# Mutational analysis of a minibinder against a bacterial DUF4375 domain-containing protein

Target, a bacterial DUF4375 domain-containing protein: MITESTIERVLARLESGRDDFAVEIQDFAEAQPFLMSYLTNEETEAFTEEEREFLLFGALVIYQSVTDQLVEPGVADVAQISAAEEANYVILQGTKGNFRDRLTPFFEQSPQEDLLAFVEDMLVADEEDAITKEGREPLFVTLKTVVDVLT

Starting binder: HRDIIKLILDVIKEFREFLERLEESGPDDESLFDALRDFFRDIFERYDDKDRTDQQVIATIIAILLGPAFGGFDRDDVRDVFREVYEEAQ

The predicted pose of the binder on its target:
Amino acid sequence: MITESTIERVLARLESGRDDFAVEIQDFAEAQPFLMSYLTNEETEAFTEEEREFLLFGALVIYQSVTDQLVEPGVADVAQISAAEEANYVILQGTKGNFRDRLTPFFEQSPQEDLLAFVEDMLVADEEDAITKEGREPLFVTLKTVVDVLT
Amino acid sequence: HRDIIKLILDVIKEFREFLERLEESGPDDESLFDALRDFFRDIFERYDDKDRTDQQVIATIIAILLGPAFGGFDRDDVRDVFREVYEEAQ
């Protein structure tokens, strides 16, 4: 289980501005080319520009938290990504209520509580309304899919 | 860090649109390489105020995201075109 302290350490490092952030994204893309493609594909055009930025940033934090605390994960292939995404949408489609209510089954079914809390917090704590209400669930599912194939 | 994420995403989108146009027109191989050179020159000219490392990262990510045989291009051929244009801009 990836811990909150690991996530916080990764966040602090990435937001410090001391690292070459472009190289960090390149390292992610080299390690996970199919995830990088998934996060930048034509279907992401349904998201706003700011939502796409959050998506890539969130995926980078997830990836670096996994590599910081665990071993380097294997390359997630297209079939694994597709299967994980489909499973997550099945869970979501069986839910009702507000955003938080709809996330309850994801938290109950995953051992990665702290990573999921990070994703939820990122989607809810937006001061500038950069994340649309309609985008919250699809963004959560996309980042949950990243968690599933990397952990 | 948001500036570089936005830049990367913008260039990826432009590259995907460029590839779609190439596939629709079906040009010969020589025209495909010329079009790719023009694309990279446009990127370097538009973002000439960016760090040299940022430009190299963008080209590397583009090469990584290419599937085999998009418009008849090999990933190694795309990287060679980028290197060629990058060296010209020195």

All structures and effects on binding were computational predictions, and none was measured.

## Variant 1

With binder mutations Thr53 to Glu and Pro68 to Val, the variant was predicted to outperform the starting binder and became the working design. On helix 3, Pro68 had made no consistent contact, whereas Val68 packed against target Pro33 and Phe34. Binder position 53 lost its faint contact with target Asp20 and Val23. The added hydrophobic packing probably explained the gain, although neither mutation was tested alone.

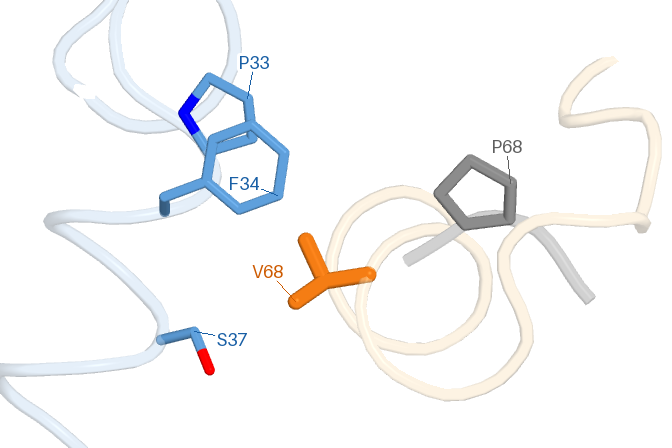
Pro68 to Val, with the old binder overlaid on the new pose, showing the old side chain in gray, the new in orange and target Pro33, Phe34 and Ser37 in blue. The close-ups each come from a single predicted structure, whose polar contacts are dashed; only those that persist from model to model count as bonds in the text.

## Variant 2

Following Glu20 to Arg, Thr60 to Val and Ile64 to Val, predicted binding was essentially unchanged, and the working design was retained. On helix 1, Arg20 replaced a like-charge approach to target Glu42 with salt bridges to Glu42 and Glu45. On helix 3, Val64 preserved the isoleucine's contacts and Val60 added target Glu30, but binder Ile61 left target Gln26. Gains and losses may have cancelled.

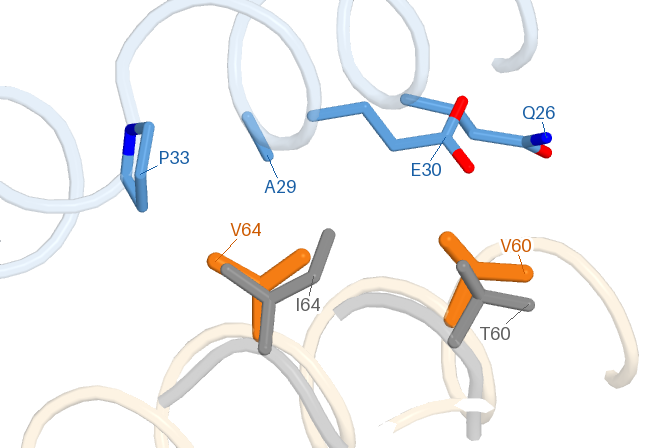
Ile64 to Val and Thr60 to Val, with target Gln26, Ala29, Glu30 and Pro33.

## Variant 3

Once the binder acquired Ile61 to Val and Leu65 to Phe, the complex was predicted to be far less stable. The shorter Val61 lost target Gln26 and only grazed Ala29 and Met36, while Phe65 kept target Ser37 but lost Met36. Shrinking one side chain and enlarging another a turn away probably spoiled the fit of helix 3.

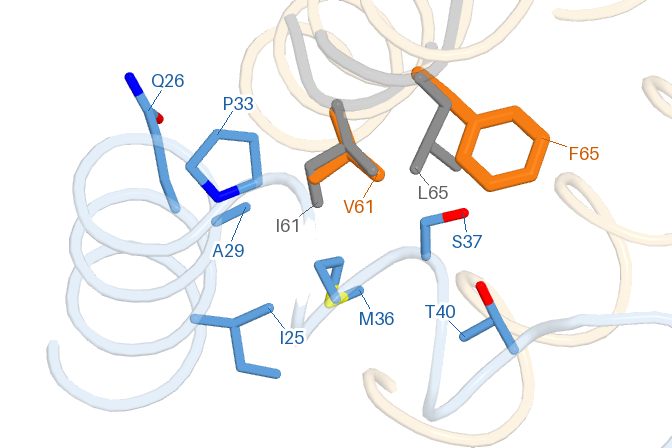
Leu65 to Phe and Ile61 to Val, with target residues including Gln26, Ala29, Met36 and Ser37.

## Variant 4

The variant carrying Leu9 to Gln, Lys13 to Arg and Ile61 to Leu was dropped, with far weaker predicted binding. It could not be placed reliably on the target, so its contacts were unknown. On helix 1, Leu9 had rested against target Arg52, Glu53 and Leu56, and polar glutamine may have suited that site poorly. The altered branching at binder position 61 could also have contributed.

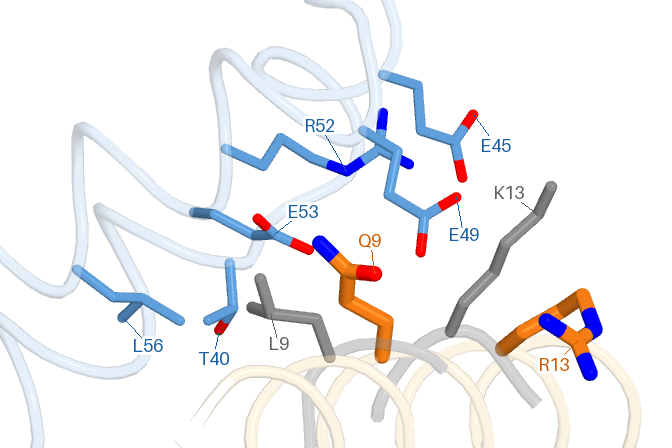
Leu9 to Gln and Lys13 to Arg, with target residues including Glu45, Arg52, Glu53 and Leu56.

## Variant 5

The pair Ile4 to Glu and Leu65 to Phe was predicted to underperform the working design by a wide margin. On helix 1, Ile4 had covered target Asp20, Phe21 and Ala22. Glu4 packed only against Phe21, and both it and binder Glu53 brought negative charge near target Asp20. Phe65 retained target Met36 and Ser37, so repulsion and lost packing at position 4 were plausible causes, though the ring's bulk remained suspect.

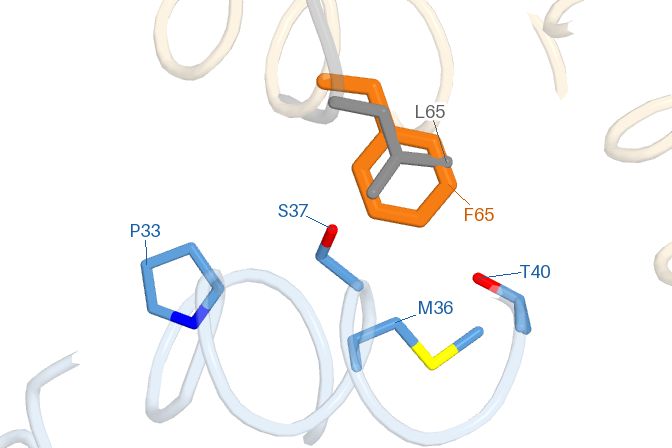
Leu65 to Phe, with target Pro33, Met36, Ser37 and Thr40.

## Variant 6

After binder mutations His1 to Ser, Phe33 to Leu and Gly67 to Ala, modelled binding stayed about the same, and none was adopted. The terminal His1 had only brushed target Asp19, Asp20 and Phe21, and Ser1 brushed Asp19 alone. Position 33 on helix 2 and position 67 on helix 3 made no lasting target contact before or after.

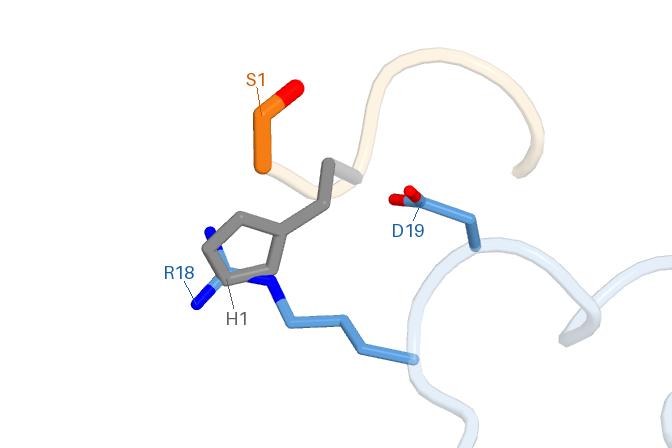
His1 to Ser, with target Arg18 and Asp19.

## Variant 7

With Lys6 to Thr, Ile12 to Asn and Val68 to Phe in the binder, the complex was expected to be much less stable. No dependable pose emerged to show why. The mutations removed the charge that had paired with target Glu49, made the residue facing target Thr40 polar, and enlarged the one against target Pro33 and Phe34. Any of these could have been responsible.

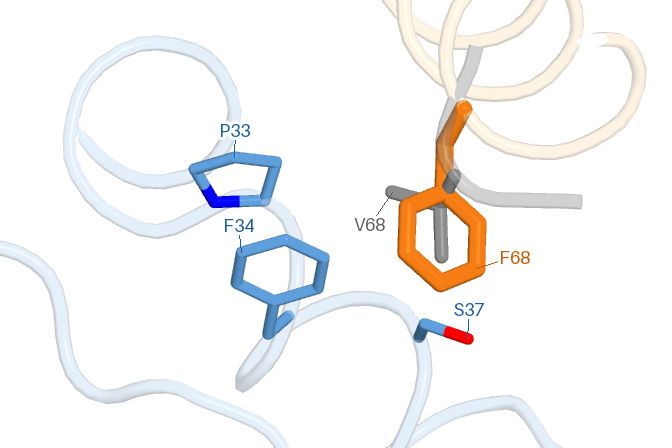
Val68 to Phe, with target Pro33, Phe34 and Ser37.

## Variant 8

The variant combining Leu9 to Tyr, Val57 to Lys and Leu65 to Val was predicted to bind worse and was discarded. Tyr9 lost target Glu53, reached Leu39 and Thr40, and hydrogen-bonded to the Leu39 backbone. On helix 3, Lys57 gained a salt bridge to target Asp20, and Val65 kept the leucine's partners. These largely favorable contacts did not explain the decline.

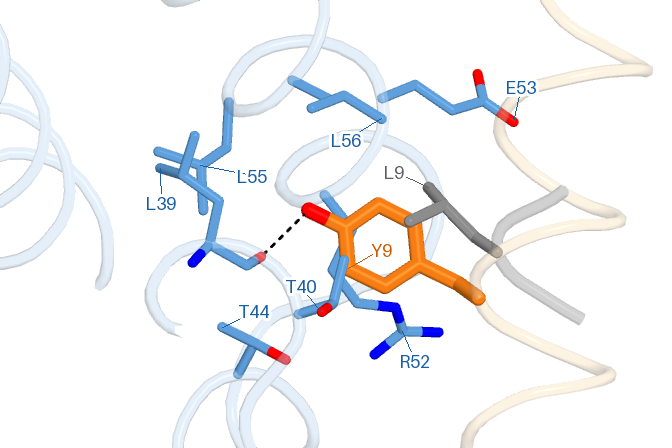
Leu9 to Tyr, with target residues including Leu39, Thr40, Arg52, Glu53 and Leu56.

## Variant 9

The set Arg16 to Asn, Asp28 to Thr and Gln55 to Leu outperformed the working design in the predictions and replaced it. On helix 1, Arg16 had hydrogen-bonded to target Ser37 and Thr40 and packed against Thr40 and Asn41. Asn16 kept only the bond to the Thr40 backbone. Binder positions 28, in a loop, and 55, on helix 3, made no persistent target contact in either design, so the contacts left the improvement unexplained.

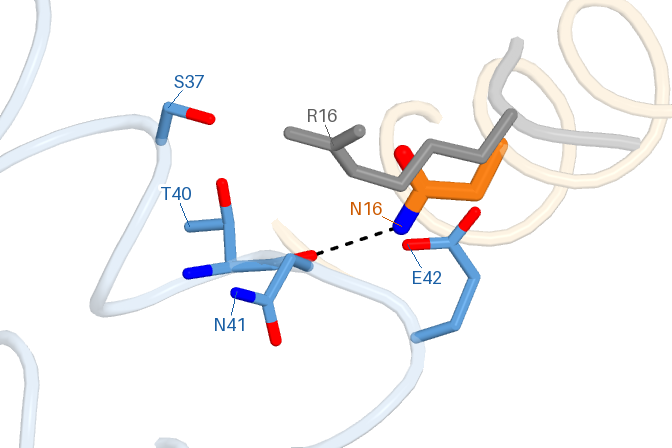
Arg16 to Asn, with target Ser37, Thr40, Asn41 and Glu42.

## Variant 10

Following Ile5 to Leu, Asn16 to Tyr and Leu19 to Ile, computed binding hardly changed, and the working design stood. On helix 1, Leu5 held target Phe21, Glu53 and Leu56 but lost Ile25 and Phe57. Tyr16 hydrogen-bonded to target Thr40 and lay against it and Asn41, while binder Ile61 gained target Ile25 and Ala29, perhaps compensating. Position 19 remained outside the interface.

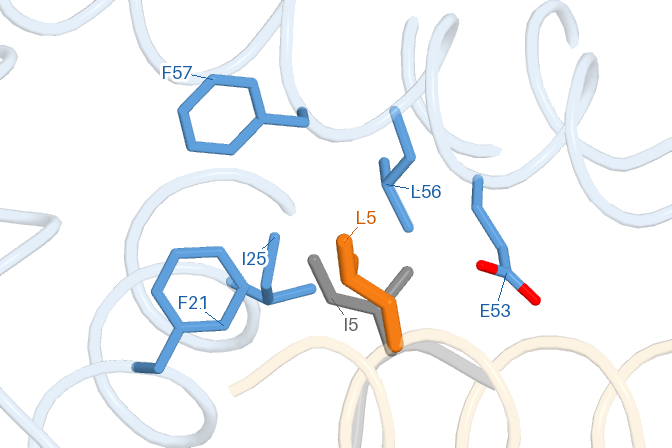
Ile5 to Leu, with target Phe21, Ile25, Glu53, Leu56 and Phe57.

## Variant 11

When the binder took on Asp3 to Glu and Lys13 to Glu, the complex was predicted to be about as stable as before, and neither was kept. Both lay on helix 1, where position 3 did not engage the target. Glu13 placed a like charge near target Glu45, apparently at little cost, perhaps because Lys13 had scarcely reached that residue.

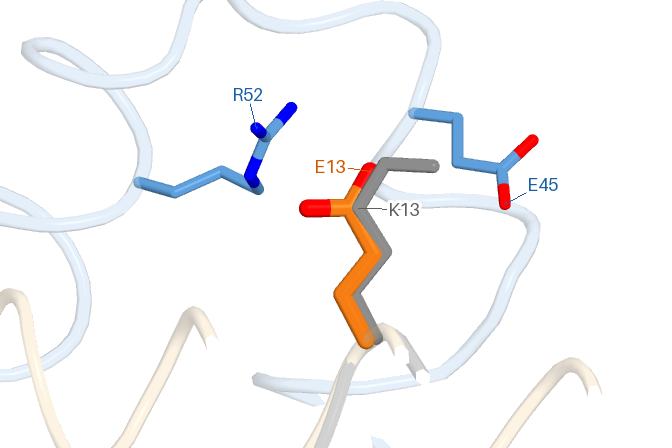
Lys13 to Glu, with target Glu45 and Arg52.

## Variant 12

The variant with Ile5 to Leu, Ile8 to Leu and Ile64 to Arg was set aside for weaker predicted binding. Leu5 again lost target Phe57, and Leu8, a turn along helix 1, stayed on target Ile25. Arg64 formed a salt bridge and a backbone hydrogen bond with target Glu30 but gave up Ala29. Since Leu5 had been tolerated in variant 10, the long, charged arginine was a likelier cause, although Leu8 could not be excluded.

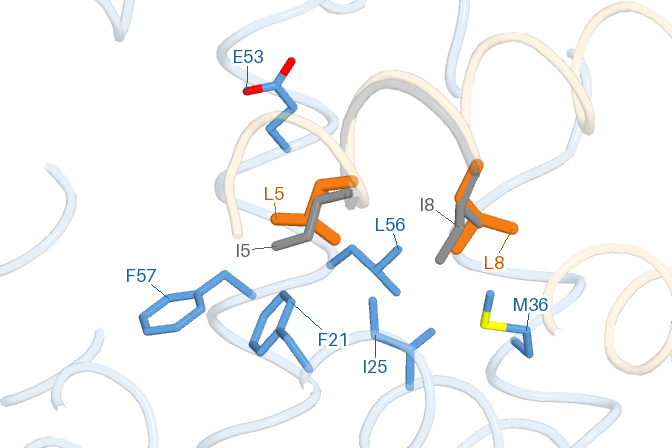
Ile5 to Leu and Ile8 to Leu, with target residues including Phe21, Ile25, Leu56 and Phe57.

## Variant 13

Together, Ile4 to Met, Lys6 to Pro and Leu9 to Val were predicted to underperform the working design. Met4 exchanged target Phe21 for Asp20, Pro6 touched target Glu53 but forfeited the salt bridge to Glu49, and Val9 fell short of target Leu56. Binder Val57 and Ile61 also left target Gln26. The cost was probably shared, and proline may additionally have strained helix 1.

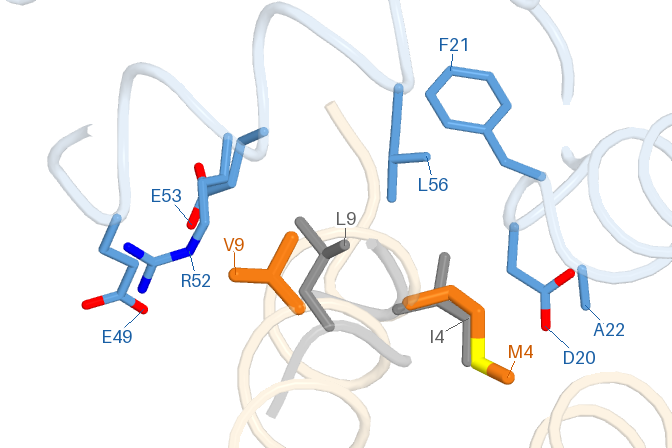
Leu9 to Val and Ile4 to Met, with target residues including Asp20, Phe21, Glu53 and Leu56.

## Variant 14

After His1 to Asn, Ile8 to Met and Ile61 to Trp, predicted binding was severely impaired. Asn1 settled against target Phe21, and Met8 kept target Ile25. Trp61 left target Gln26 for Ile25, Met36, Thr40 and Leu56. Meanwhile, binder Ile5, Leu9 and Ile12 lost target Phe57, Leu56 and Thr40, respectively, suggesting that the large indole had crowded helix 1 out of its own contacts.

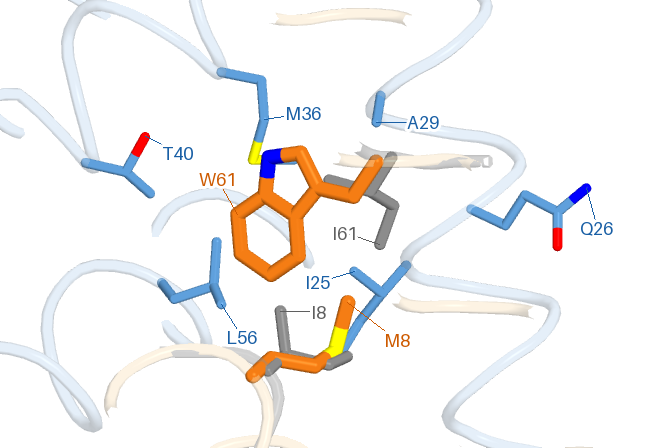
Ile61 to Trp and Ile8 to Met, with target residues including Ile25, Gln26, Met36, Thr40 and Leu56.

## Variant 15

Once the binder carried Ile4 to Leu and Ile64 to Lys, the modelled complex was far less stable. Leu4 preserved contact with target Phe21 and Ala22, but Lys64 lost target Ala29 and Pro33, keeping only Glu30. Binder Val57 and Ile61 also lost their packing. Gains elsewhere, including a salt bridge from binder Arg2 to target Glu53, apparently could not offset this loosening of helix 3.

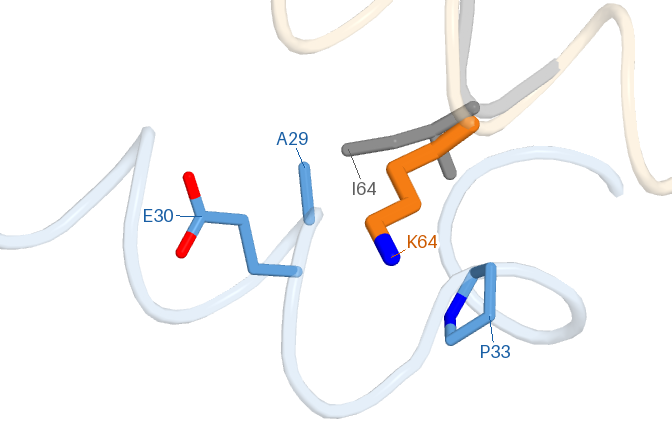
Ile64 to Lys, with target Ala29, Glu30 and Pro33.

## Variant 16

The variant bearing Ile4 to Leu, Lys6 to Arg and Arg75 to Gln brought no clear predicted gain or loss and was not carried forward. Leu4 kept target Ala22 but lost Phe21, while Arg6 bridged to target Glu53 as well as Glu49. On helix 4, Gln75 shed a marginal contact with target Pro33. The tolerance of Leu4 here pointed to Lys64 as the main liability in variant 15.

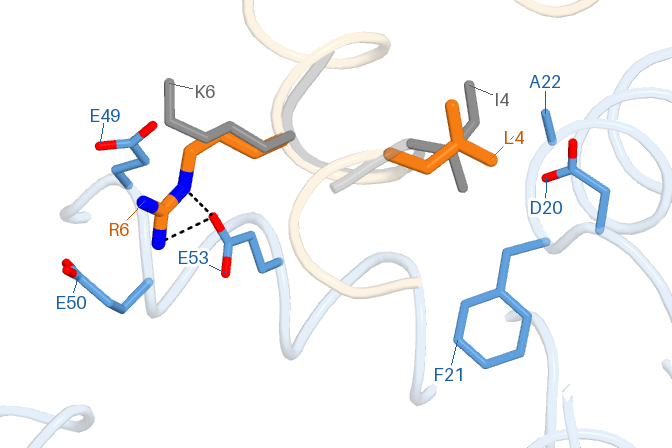
Lys6 to Arg and Ile4 to Leu, with target residues including Phe21, Ala22, Glu49 and Glu53.

## Variant 17

The pair Ile4 to Arg and Lys13 to Leu fell below the working design in predicted binding. Arg4 abandoned target Phe21 and Ala22 for Asp19, without forming a salt bridge. Leu13 packed against target Glu45, and binder Ile8 picked up target Ala22, but these contacts seemingly did not replace the hydrophobic side chain at position 4.

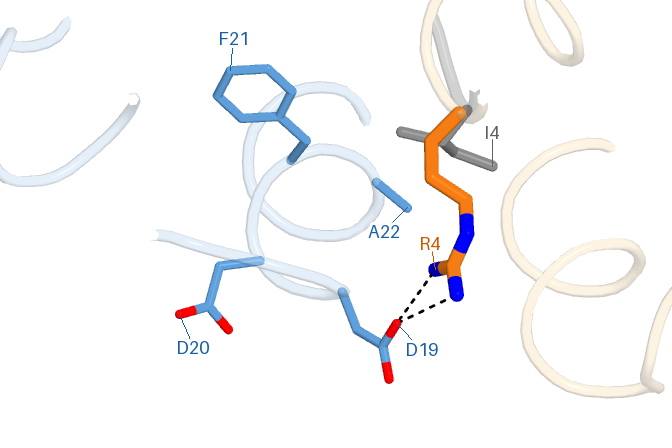
Ile4 to Arg, with target Asp19, Asp20, Phe21 and Ala22.

## Variant 18

Following Ile12 to Ala, Glu14 to Asp and Ile64 to Val, predicted binding was about the same, and the working design was retained. Ala12 still met target Thr40, Val64 still covered target Ala29, Glu30 and Pro33, and position 14 stayed off the interface. Small shifts elsewhere may have balanced out, as when target Gln26 gained a hydrogen bond from binder Thr60 but lost binder Ile61.

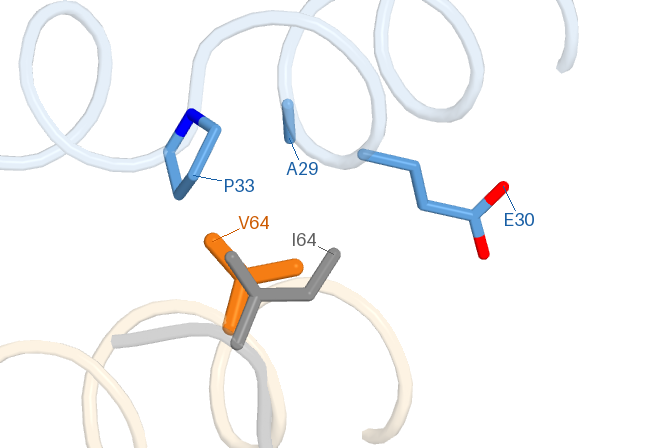
Ile64 to Val, with target Ala29, Glu30 and Pro33.

## The final design and the target's preferences

Variant 9 was the best design overall, with a confidently modelled interface and far better predicted binding than the starting binder. It carried Thr53 to Glu and Pro68 to Val from variant 1, plus Arg16 to Asn, Asp28 to Thr and Gln55 to Leu.

Final binder: HRDIIKLILDVIKEFNEFLERLEESGPTDESLFDALRDFFRDIFERYDDKDREDLQVIATIIAILLGVAFGGFDRDDVRDVFREVYEEAQ

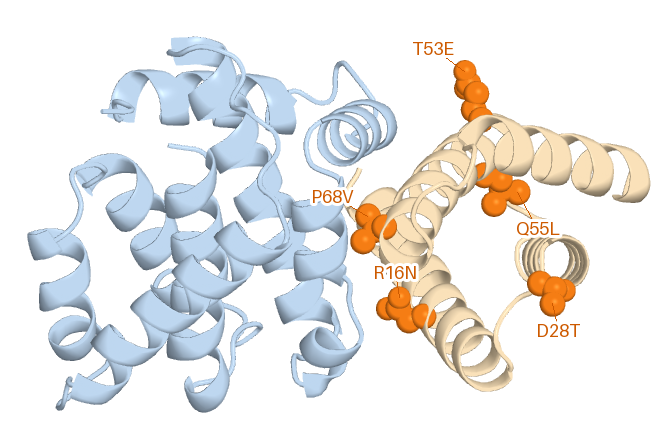
The final complex, with the target in pale blue, the binder in pale orange and side chains that differ from the start as orange spheres.

The predictions favored a largely aliphatic face on binder helices 1 and 3, although mutations always came in groups and individual preferences were therefore inferred. On helix 1, Ile4, Ile5, Ile8 and Leu9 covered target Phe21, Ala22, Ile25, Leu56 and Phe57. Lysine or arginine at position 6 paired with target Glu49, while isoleucine or alanine at position 12 and a hydrogen-bonding residue at position 16 met target Thr40. On helix 3, Val57, Thr60 and Ile61 gathered around target Gln26, and Leu65 lay on target Met36 and Ser37. Compact branched residues suited the surface around target Pro33, with isoleucine or valine at position 64 and valine at position 68.

The predictions disfavored variants with charge at binder position 4 or 64, loss of the positive charge at position 6, or aromatic bulk at position 9, 61, 65 or 68. Every variant that replaced Leu9, Ile61 or Leu65 fared worse. Despite the target's many acidic residues, no variant with added salt bridges improved predicted binding, which appeared to depend more on closely fitting nonpolar side chains.